The target is a capsid protein from Bacillota.

Target sequence: MAVAKTKLKLFPSKLKQLDIDGQRALAMTAEELNTRVRNAQVMPFDNGTMQNENTDVDDTKAANGKVTIITTSPQARRLYFHPEYDFQTINNPNAKGNWYEDWLPGGTKQKDAAKIFGQFYKRLIG

Starting minibinder sequence: NKEEMRREIKEMAEELREQAEKEQKEMKELMEEQKKEDDGDDTVLVFFFSLFMIYLILQDILDSQ

Predicted structure:
Amino acid sequence: MAVAKTKLKLFPSKLKQLDIDGQRALAMTAEELNTRVRNAQVMPFDNGTMQNENTDVDDTKAANGKVTIITTSPQARRLYFHPEYDFQTINNPNAKGNWYEDWLPGGTKQKDAAKIFGQFYKRLIG
Amino acid sequence: NKEEMRREIKEMAEELREQAEKEQKEMKELMEEQKKEDDGDDTVLVFFFSLFMIYLILQDILDSQ
């Protein structure tokens, strides 16, 4: 009595595009990662504005498996690439440069993305 | 059984591999370009998230089994 539980097919055509549930799951994953980075209090110059109001998710290329996190805030690029700066920690006690590193390959939270994606995708297809 | 599940994970990883390699290269190039523009318009930081990171986690799971 086998019911084919899942036909997990991330790229349903030879055009190598994600199905719609995969696209939604990927975008939701990026939003959740953004929330986790915010909650880790690792972003500099942040009393809430840079991480809440000036960091957005762009999902326009989700069909190609890519979602972009864009921060538009004074000095955002400079602060990210200069971890040697002396960051104020009054509001975010863990403020630092390279604030995405923990969630990238090799980081201590590198598995977060896959877990989150799997949870959202499973919910959407089922 | 474990062998069938392992085969499914391997097939998924193979389907993602070429796309993941392309996006890793694109991400490296994007980060390098942003680093070079440090003293220009520094108000915009772009970081993308892609299936490449998911692919790496799937490979780690496969290797640990």

All structures and binding effects here are computed rather than measured, and may be mistaken.

Q: Is it true that Leu56→Val in the binder would leave binding unaffected?

A: Yes, predicted binding is essentially unaffected. Neither side chain, in the binder's second helix, makes lasting contact with the target. The starting design remains the baseline.

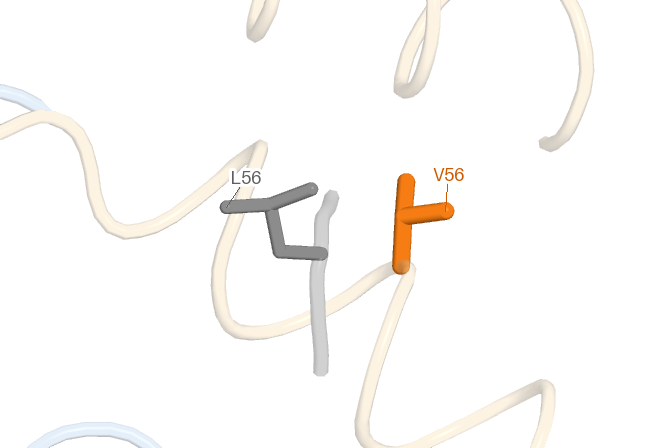
Leu56→Val, with the old binder laid onto the new pose (old side chain gray, new orange, target residues blue, though none is near enough to appear here). Dashes in these pictures mark polar contacts in a single prediction; the text counts only contacts that most of the models share.

Q: I only have budget for variants that improve binding. Does Glu11→Arg qualify?

A: It doesn't; predicted binding is flat. This first-helix position doesn't engage the target before or after, which probably explains why reversing its charge matters so little.

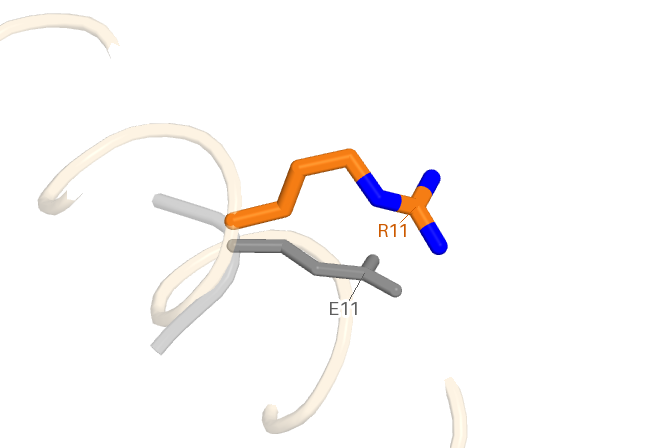
Glu11→Arg, with no target residue close enough to show.

Q: Is Met5→Glu with Asp42→Gly a neutral change as far as binding goes?

A: Yes, it is predicted to be neutral. Glu5, in the first helix, only grazes target Leu8. In the binder's loop, Asp42 forms backbone hydrogen bonds with target Ala76 and Arg77 and a salt bridge with target Arg78, whereas glycine merely brushes target Pro74. Those polar links seem dispensable in this pose.

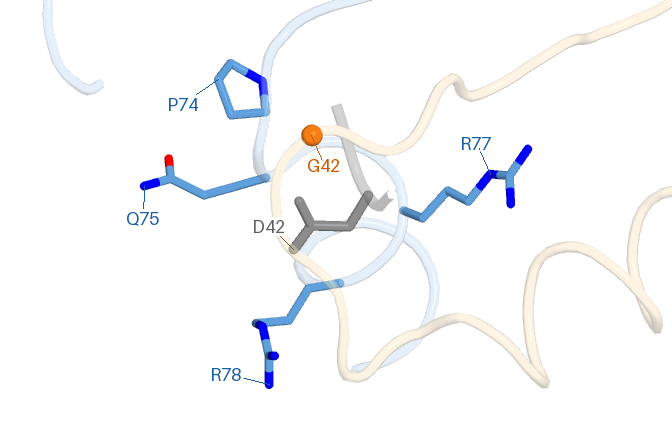
Asp42→Gly beside target Pro74, Gln75, Arg77 and Arg78.

Q: I'm tempted to drop the variant with Glu23→Ser, Phe47→Tyr and Phe48→Trp. Would I miss a better binder?

A: No, it is expected to bind about the same. On the binder's strand, Tyr47 stays against target Tyr100 and Leu104 and adds a hydrogen bond to target Tyr80. Trp48 rests on target Lys66 and Thr68, as phenylalanine does. In the first helix, Ser23 makes no steady contact and Glu26 loses its salt bridge to target Lys66, so gains and losses may cancel.

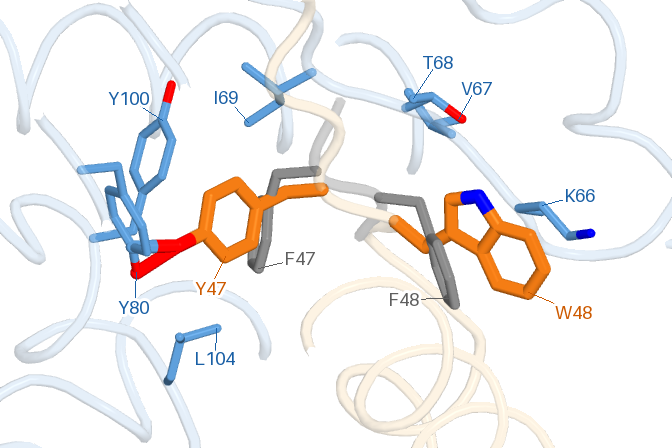
Phe47→Tyr and Phe48→Trp with target Lys66, Thr68, Tyr80, Tyr100 and Leu104.

Q: Is it true that Phe49→Asn would leave binding unaffected?

A: No, predicted binding rises sharply, and this variant becomes the baseline. Phe49, at the strand's end, lies against target Leu26, Thr29 and Leu33 and pairs with the backbone of target Val67. Asn49 only skims target Gly65, but the pose shifts: binder Val46 replaces Phe47 opposite target Ile69, and binder Gln24, Met27 and Asp41 reach target Pro105, Lys66 and Arg77, respectively. A polar residue here may let the strand slide into a better-fitting register.

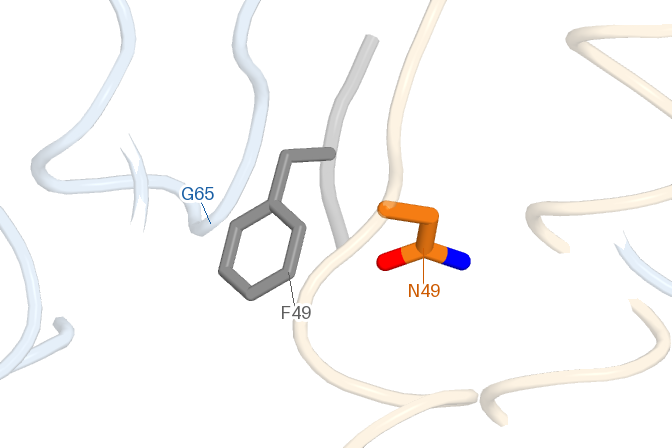
Phe49→Asn near target Gly65, with the old binder laid onto the new pose.

Q: My budget covers only improvements. Does Val46→Asn qualify?

A: It doesn't; predicted binding falls steeply. Val46 pairs with the backbone of target Ile69 and nestles against target Tyr80, Tyr100 and Leu104. With asparagine, no reliable pose emerges, probably because an amide suits neither the strand nor this hydrophobic patch.

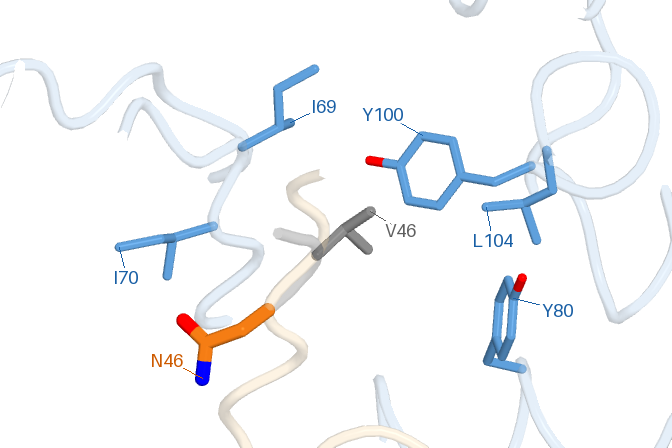
Val46→Asn among target Ile69, Tyr80, Tyr100 and Leu104.

Q: Are Gln34→Glu, Thr43→Ala and Leu56→Ile together neutral for binding?

A: Yes, neutral in the prediction. Glu34, in the first helix, keeps target Phe81 but loses target Arg77. Ala43 preserves the strand's hydrogen bond to that arginine, which needs only the binder's backbone. Position 56, now at the interface, stays on target Ala114 and trades target Gln110 for Lys111.

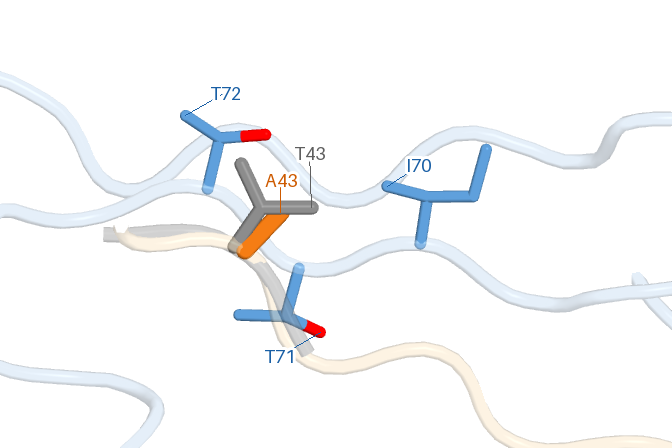
Thr43→Ala alongside target Ile70, Thr71 and Thr72.

Q: Would dropping Val46→Lys with Leu56→Pro from the panel mean missing a better binder?

A: No, modelled binding declines severely, and the binder cannot be placed with confidence. Lysine brings a charge to valine's hydrophobic site, while proline may break the second helix where Leu56 meets target Gln110 and Ala114. Either could be responsible.

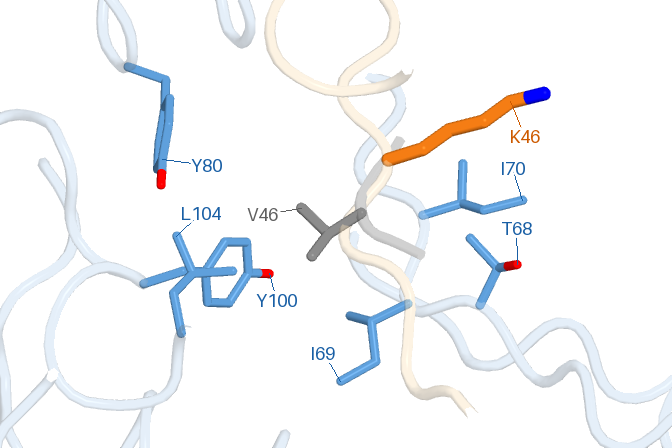
Val46→Lys among target Ile69, Tyr80, Tyr100 and Leu104.

Q: Is it true that Met31→Gln with Met53→Phe would leave binding unaffected?

A: No, predicted binding rises greatly, and both substitutions enter the baseline. In the second helix, Phe53 keeps methionine's contacts with target Ala113, Ala114 and Phe117 and also reaches target Leu26 and Thr29, plausibly filling the space between two target helices. In the first helix, Gln31 keeps target Phe81, gives up target Tyr80 and hydrogen-bonds to target Glu101. Neither substitution is tested alone, so the credit can't be divided.

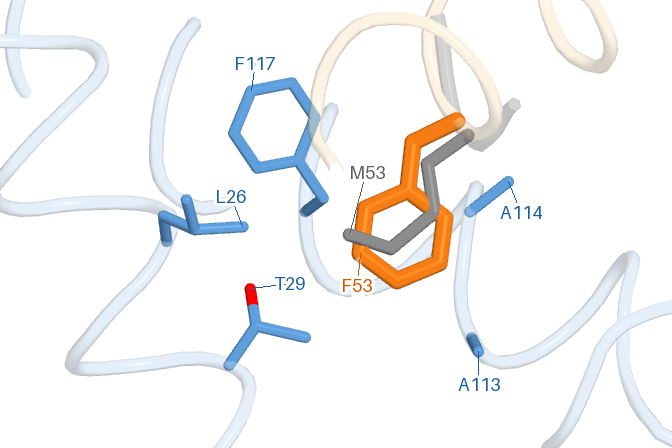
Met53→Phe with target Leu26, Thr29, Ala113, Ala114 and Phe117.

Q: If I can fund only stronger binders, does Leu45→Pro with Ser50→Ala qualify?

A: It doesn't; computed binding goes down. Leu45 lies across target Thr68 and Ile70, which proline hardly reaches, and proline generally fits strands poorly. At the start of the second helix, Ala50 keeps serine's backbone bond with target Gly65 but loses target Leu18. Both may contribute.

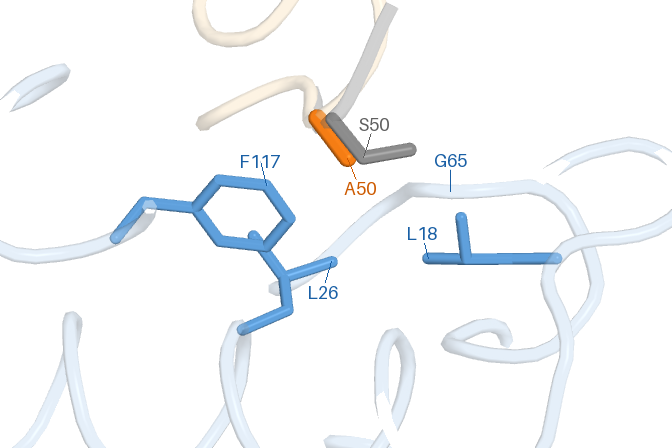
Ser50→Ala with target Leu18, Leu26, Gly65 and Phe117.

Q: Is Glu8→Asp with Phe53→Tyr a neutral change?

A: No, it is predicted to be highly detrimental. Position 8, in the first helix, makes no steady contact either way, so suspicion falls on Tyr53. It hydrogen-bonds to the backbone of target Trp103 but loses target Thr29, while binder Phe48 loses that tryptophan. The new bond may not repay the cost of fitting a hydroxyl into a largely nonpolar pocket.

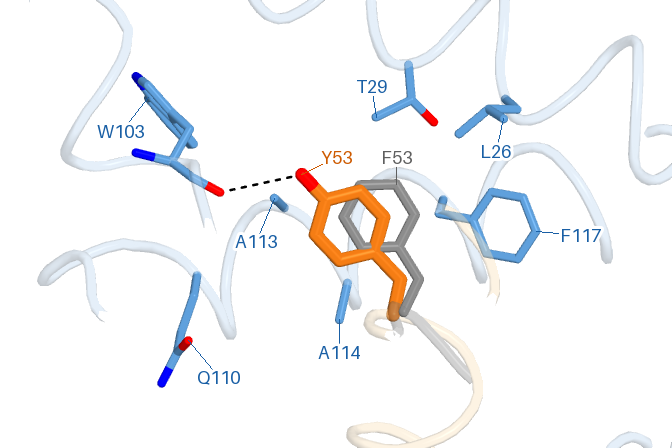
Phe53→Tyr with target Leu26, Thr29, Trp103, Ala114 and Phe117.

Q: I'm tempted to drop Ile57→Glu. Would I miss a better binder?

A: No, drop it; predicted binding declines. This second-helix position still touches target Ala114, and salt bridges appear from Glu57 to target Lys7 and from binder Asp60 to target Lys111. The contacts alone don't explain the decline, though partly burying a charge may be costly.

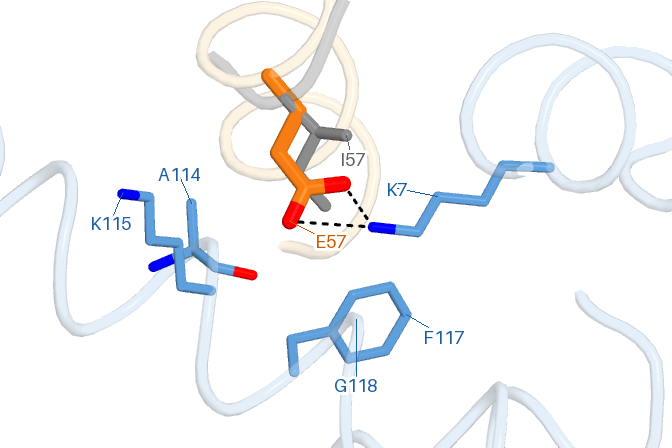
Ile57→Glu near target Lys7, Ala114 and Phe117.

Q: Is it true that Met27→Val with Ile57→Phe would leave binding unaffected?

A: No, predicted binding drops a long way. The shorter Val27, in the first helix, loses target Leu104. Phe57 leaves target Ala114 for target Phe117, Gly118, Tyr121 and Lys122, while binder Phe47 and Phe48 lose target Lys66 and Ile69, respectively. The bulky ring may unseat the binder, but its effect isn't separable from valine's.

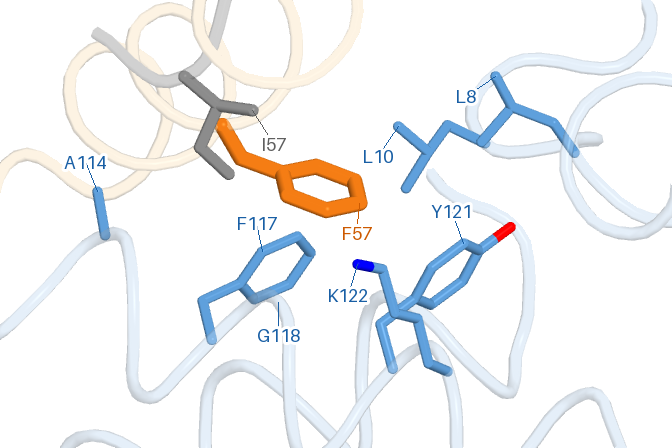
Ile57→Phe with target Ala114, Phe117, Gly118, Tyr121 and Lys122.

Q: With budget only for improvements, does the combination of Gln34→Met, Leu51→Ser and Phe52→Asn qualify?

A: It qualifies; predicted binding goes up, and all three join the baseline. Met34 lies against target Arg77 and Phe81 as glutamine does, without the hydrogen bond to the arginine. In the second helix, position 51 stays off the target and Asn52 retains target Pro105. The contacts offer no clear explanation, though shedding two possibly exposed hydrophobic side chains could help.

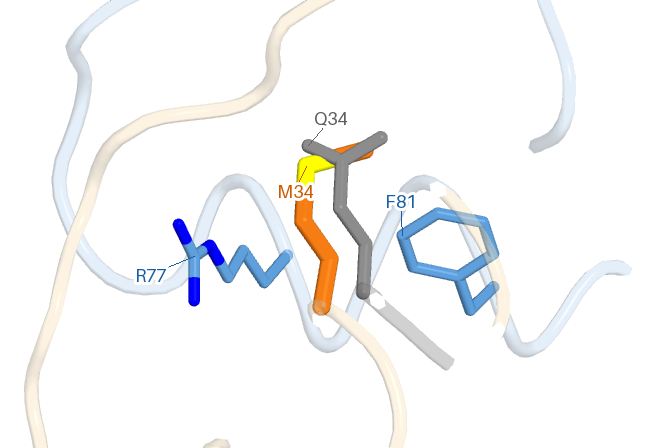
Gln34→Met beside target Arg77 and Phe81.

Q: Is Glu37→Asp neutral as far as binding goes?

A: Yes, neutral as modelled. This loop residue goes from grazing target Arg77 to forming a salt bridge with it, and binder Thr43 gains a hydrogen bond to target Thr72. Competition from water may leave such bonds worth little. The baseline keeps Glu37.

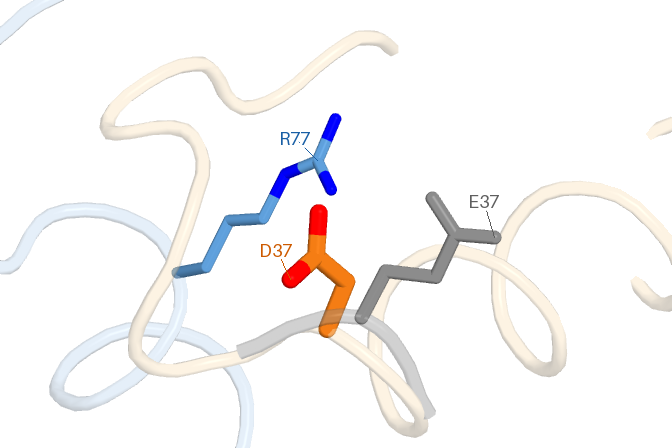
Glu37→Asp next to target Arg77.

Q: Would leaving Ile57→Leu off the panel mean missing a better binder?

A: No, it is expected to bind about the same. Both side chains rest on target Ala114, suggesting that either medium-sized aliphatic residue serves. Isoleucine stays.

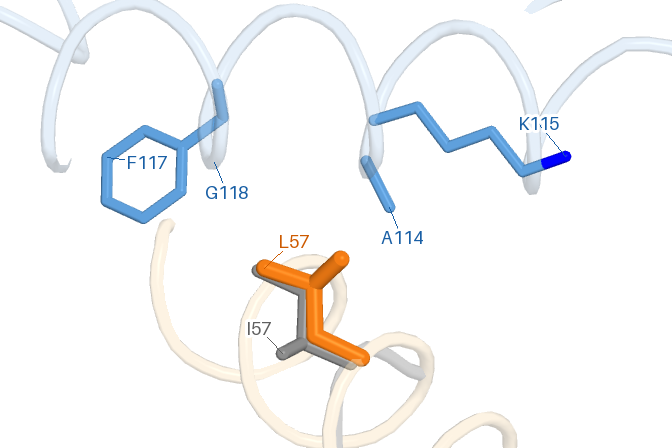
Ile57→Leu with target Ala114, Lys115, Phe117 and Gly118.

Q: Is it true that Gln31→Leu, Asp42→Glu and Phe48→Tyr together would leave binding unaffected?

A: No, predicted binding drops. Leu31 still meets target Phe81, but Glu42 loses aspartate's hydrogen bond to the backbone of target Gln75. Tyr48 keeps phenylalanine's contacts with target Leu33, Ile69, Trp103 and Leu104, bringing a hydroxyl into hydrophobic surroundings. That mismatch or the lost bond could be the cause, but neither is isolated.

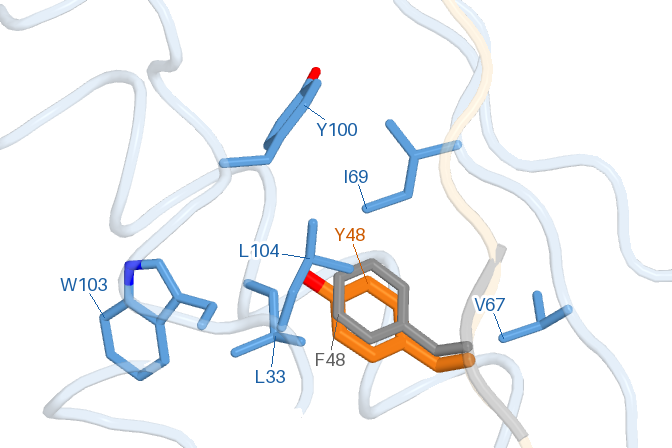
Phe48→Tyr among target Leu33, Ile69, Trp103 and Leu104.

Q: I can only afford variants that bind better. Does Leu45→Val with Phe48→Asn qualify?

A: It doesn't; predicted binding plunges, and no dependable pose is found. Valine shortens the side chain lying on target Thr68 and Ile70 but usually suits a strand. The likelier cause is Asn48, which puts a small amide where an aromatic ring fills a hydrophobic pocket.

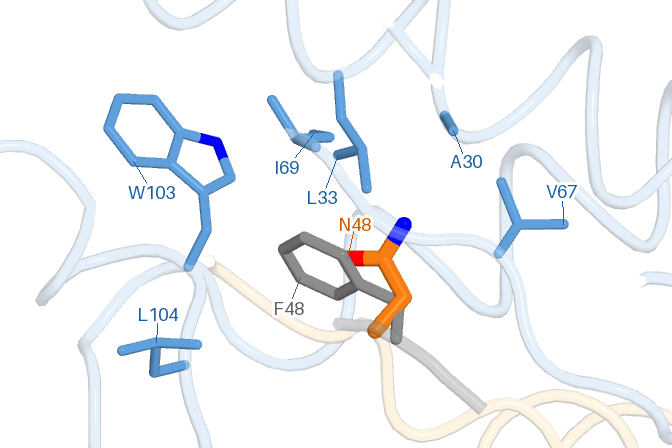
Phe48→Asn among target Leu33, Val67, Ile69, Trp103 and Leu104.

The best design overall carries Met31→Gln, Gln34→Met, Phe49→Asn, Leu51→Ser, Phe52→Asn and Met53→Phe. It is predicted to bind far better than the starting design, with a confidently modelled interface.

Final sequence: NKEEMRREIKEMAEELREQAEKEQKEMKELQEEMKKEDDGDDTVLVFFNSSNFIYLILQDILDSQ

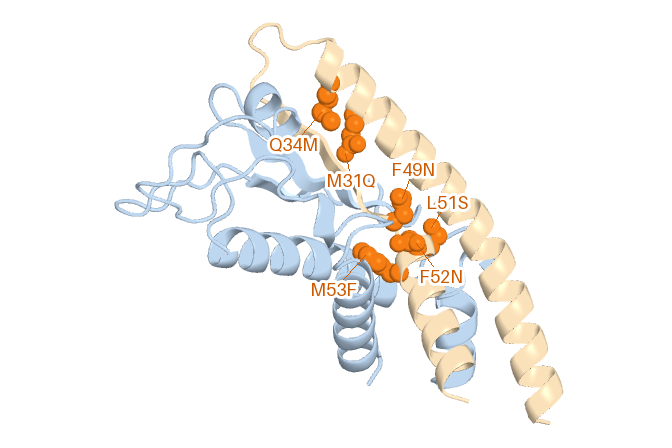
The final complex, with the target pale blue, the binder pale orange and the side chains that differ from the start as orange spheres.

The predictions favor a binder strand whose Val44, Val46 and Phe48 pair with the backbone of target Thr71, Ile69 and Val67. Its side chains should be hydrophobic, with Val46 against target Tyr100 and Leu104, and Phe48 against target Leu33 and Trp103. At the strand's end, position 49 does much better as asparagine than as phenylalanine, apparently by setting the register.

In the second helix, the favored arrangement is Phe53 spanning target Leu26 and Phe117, with isoleucine or leucine at 56 and 57 on target Ala114. Binder positions 51 and 52 can be polar. The first helix covers target Phe81 with Gln31, Met34 and Lys35.

The predictions argue against polar or charged residues at binder position 46 and glutamate at 57. Less certainly, since these come with other substitutions, they disfavor tyrosine at 48 or 53, asparagine at 48, phenylalanine at 57 and proline at 45 or 56. Added salt bridges bring no predicted gain in these variants, so strand pairing and well-fitted nonpolar side chains come first.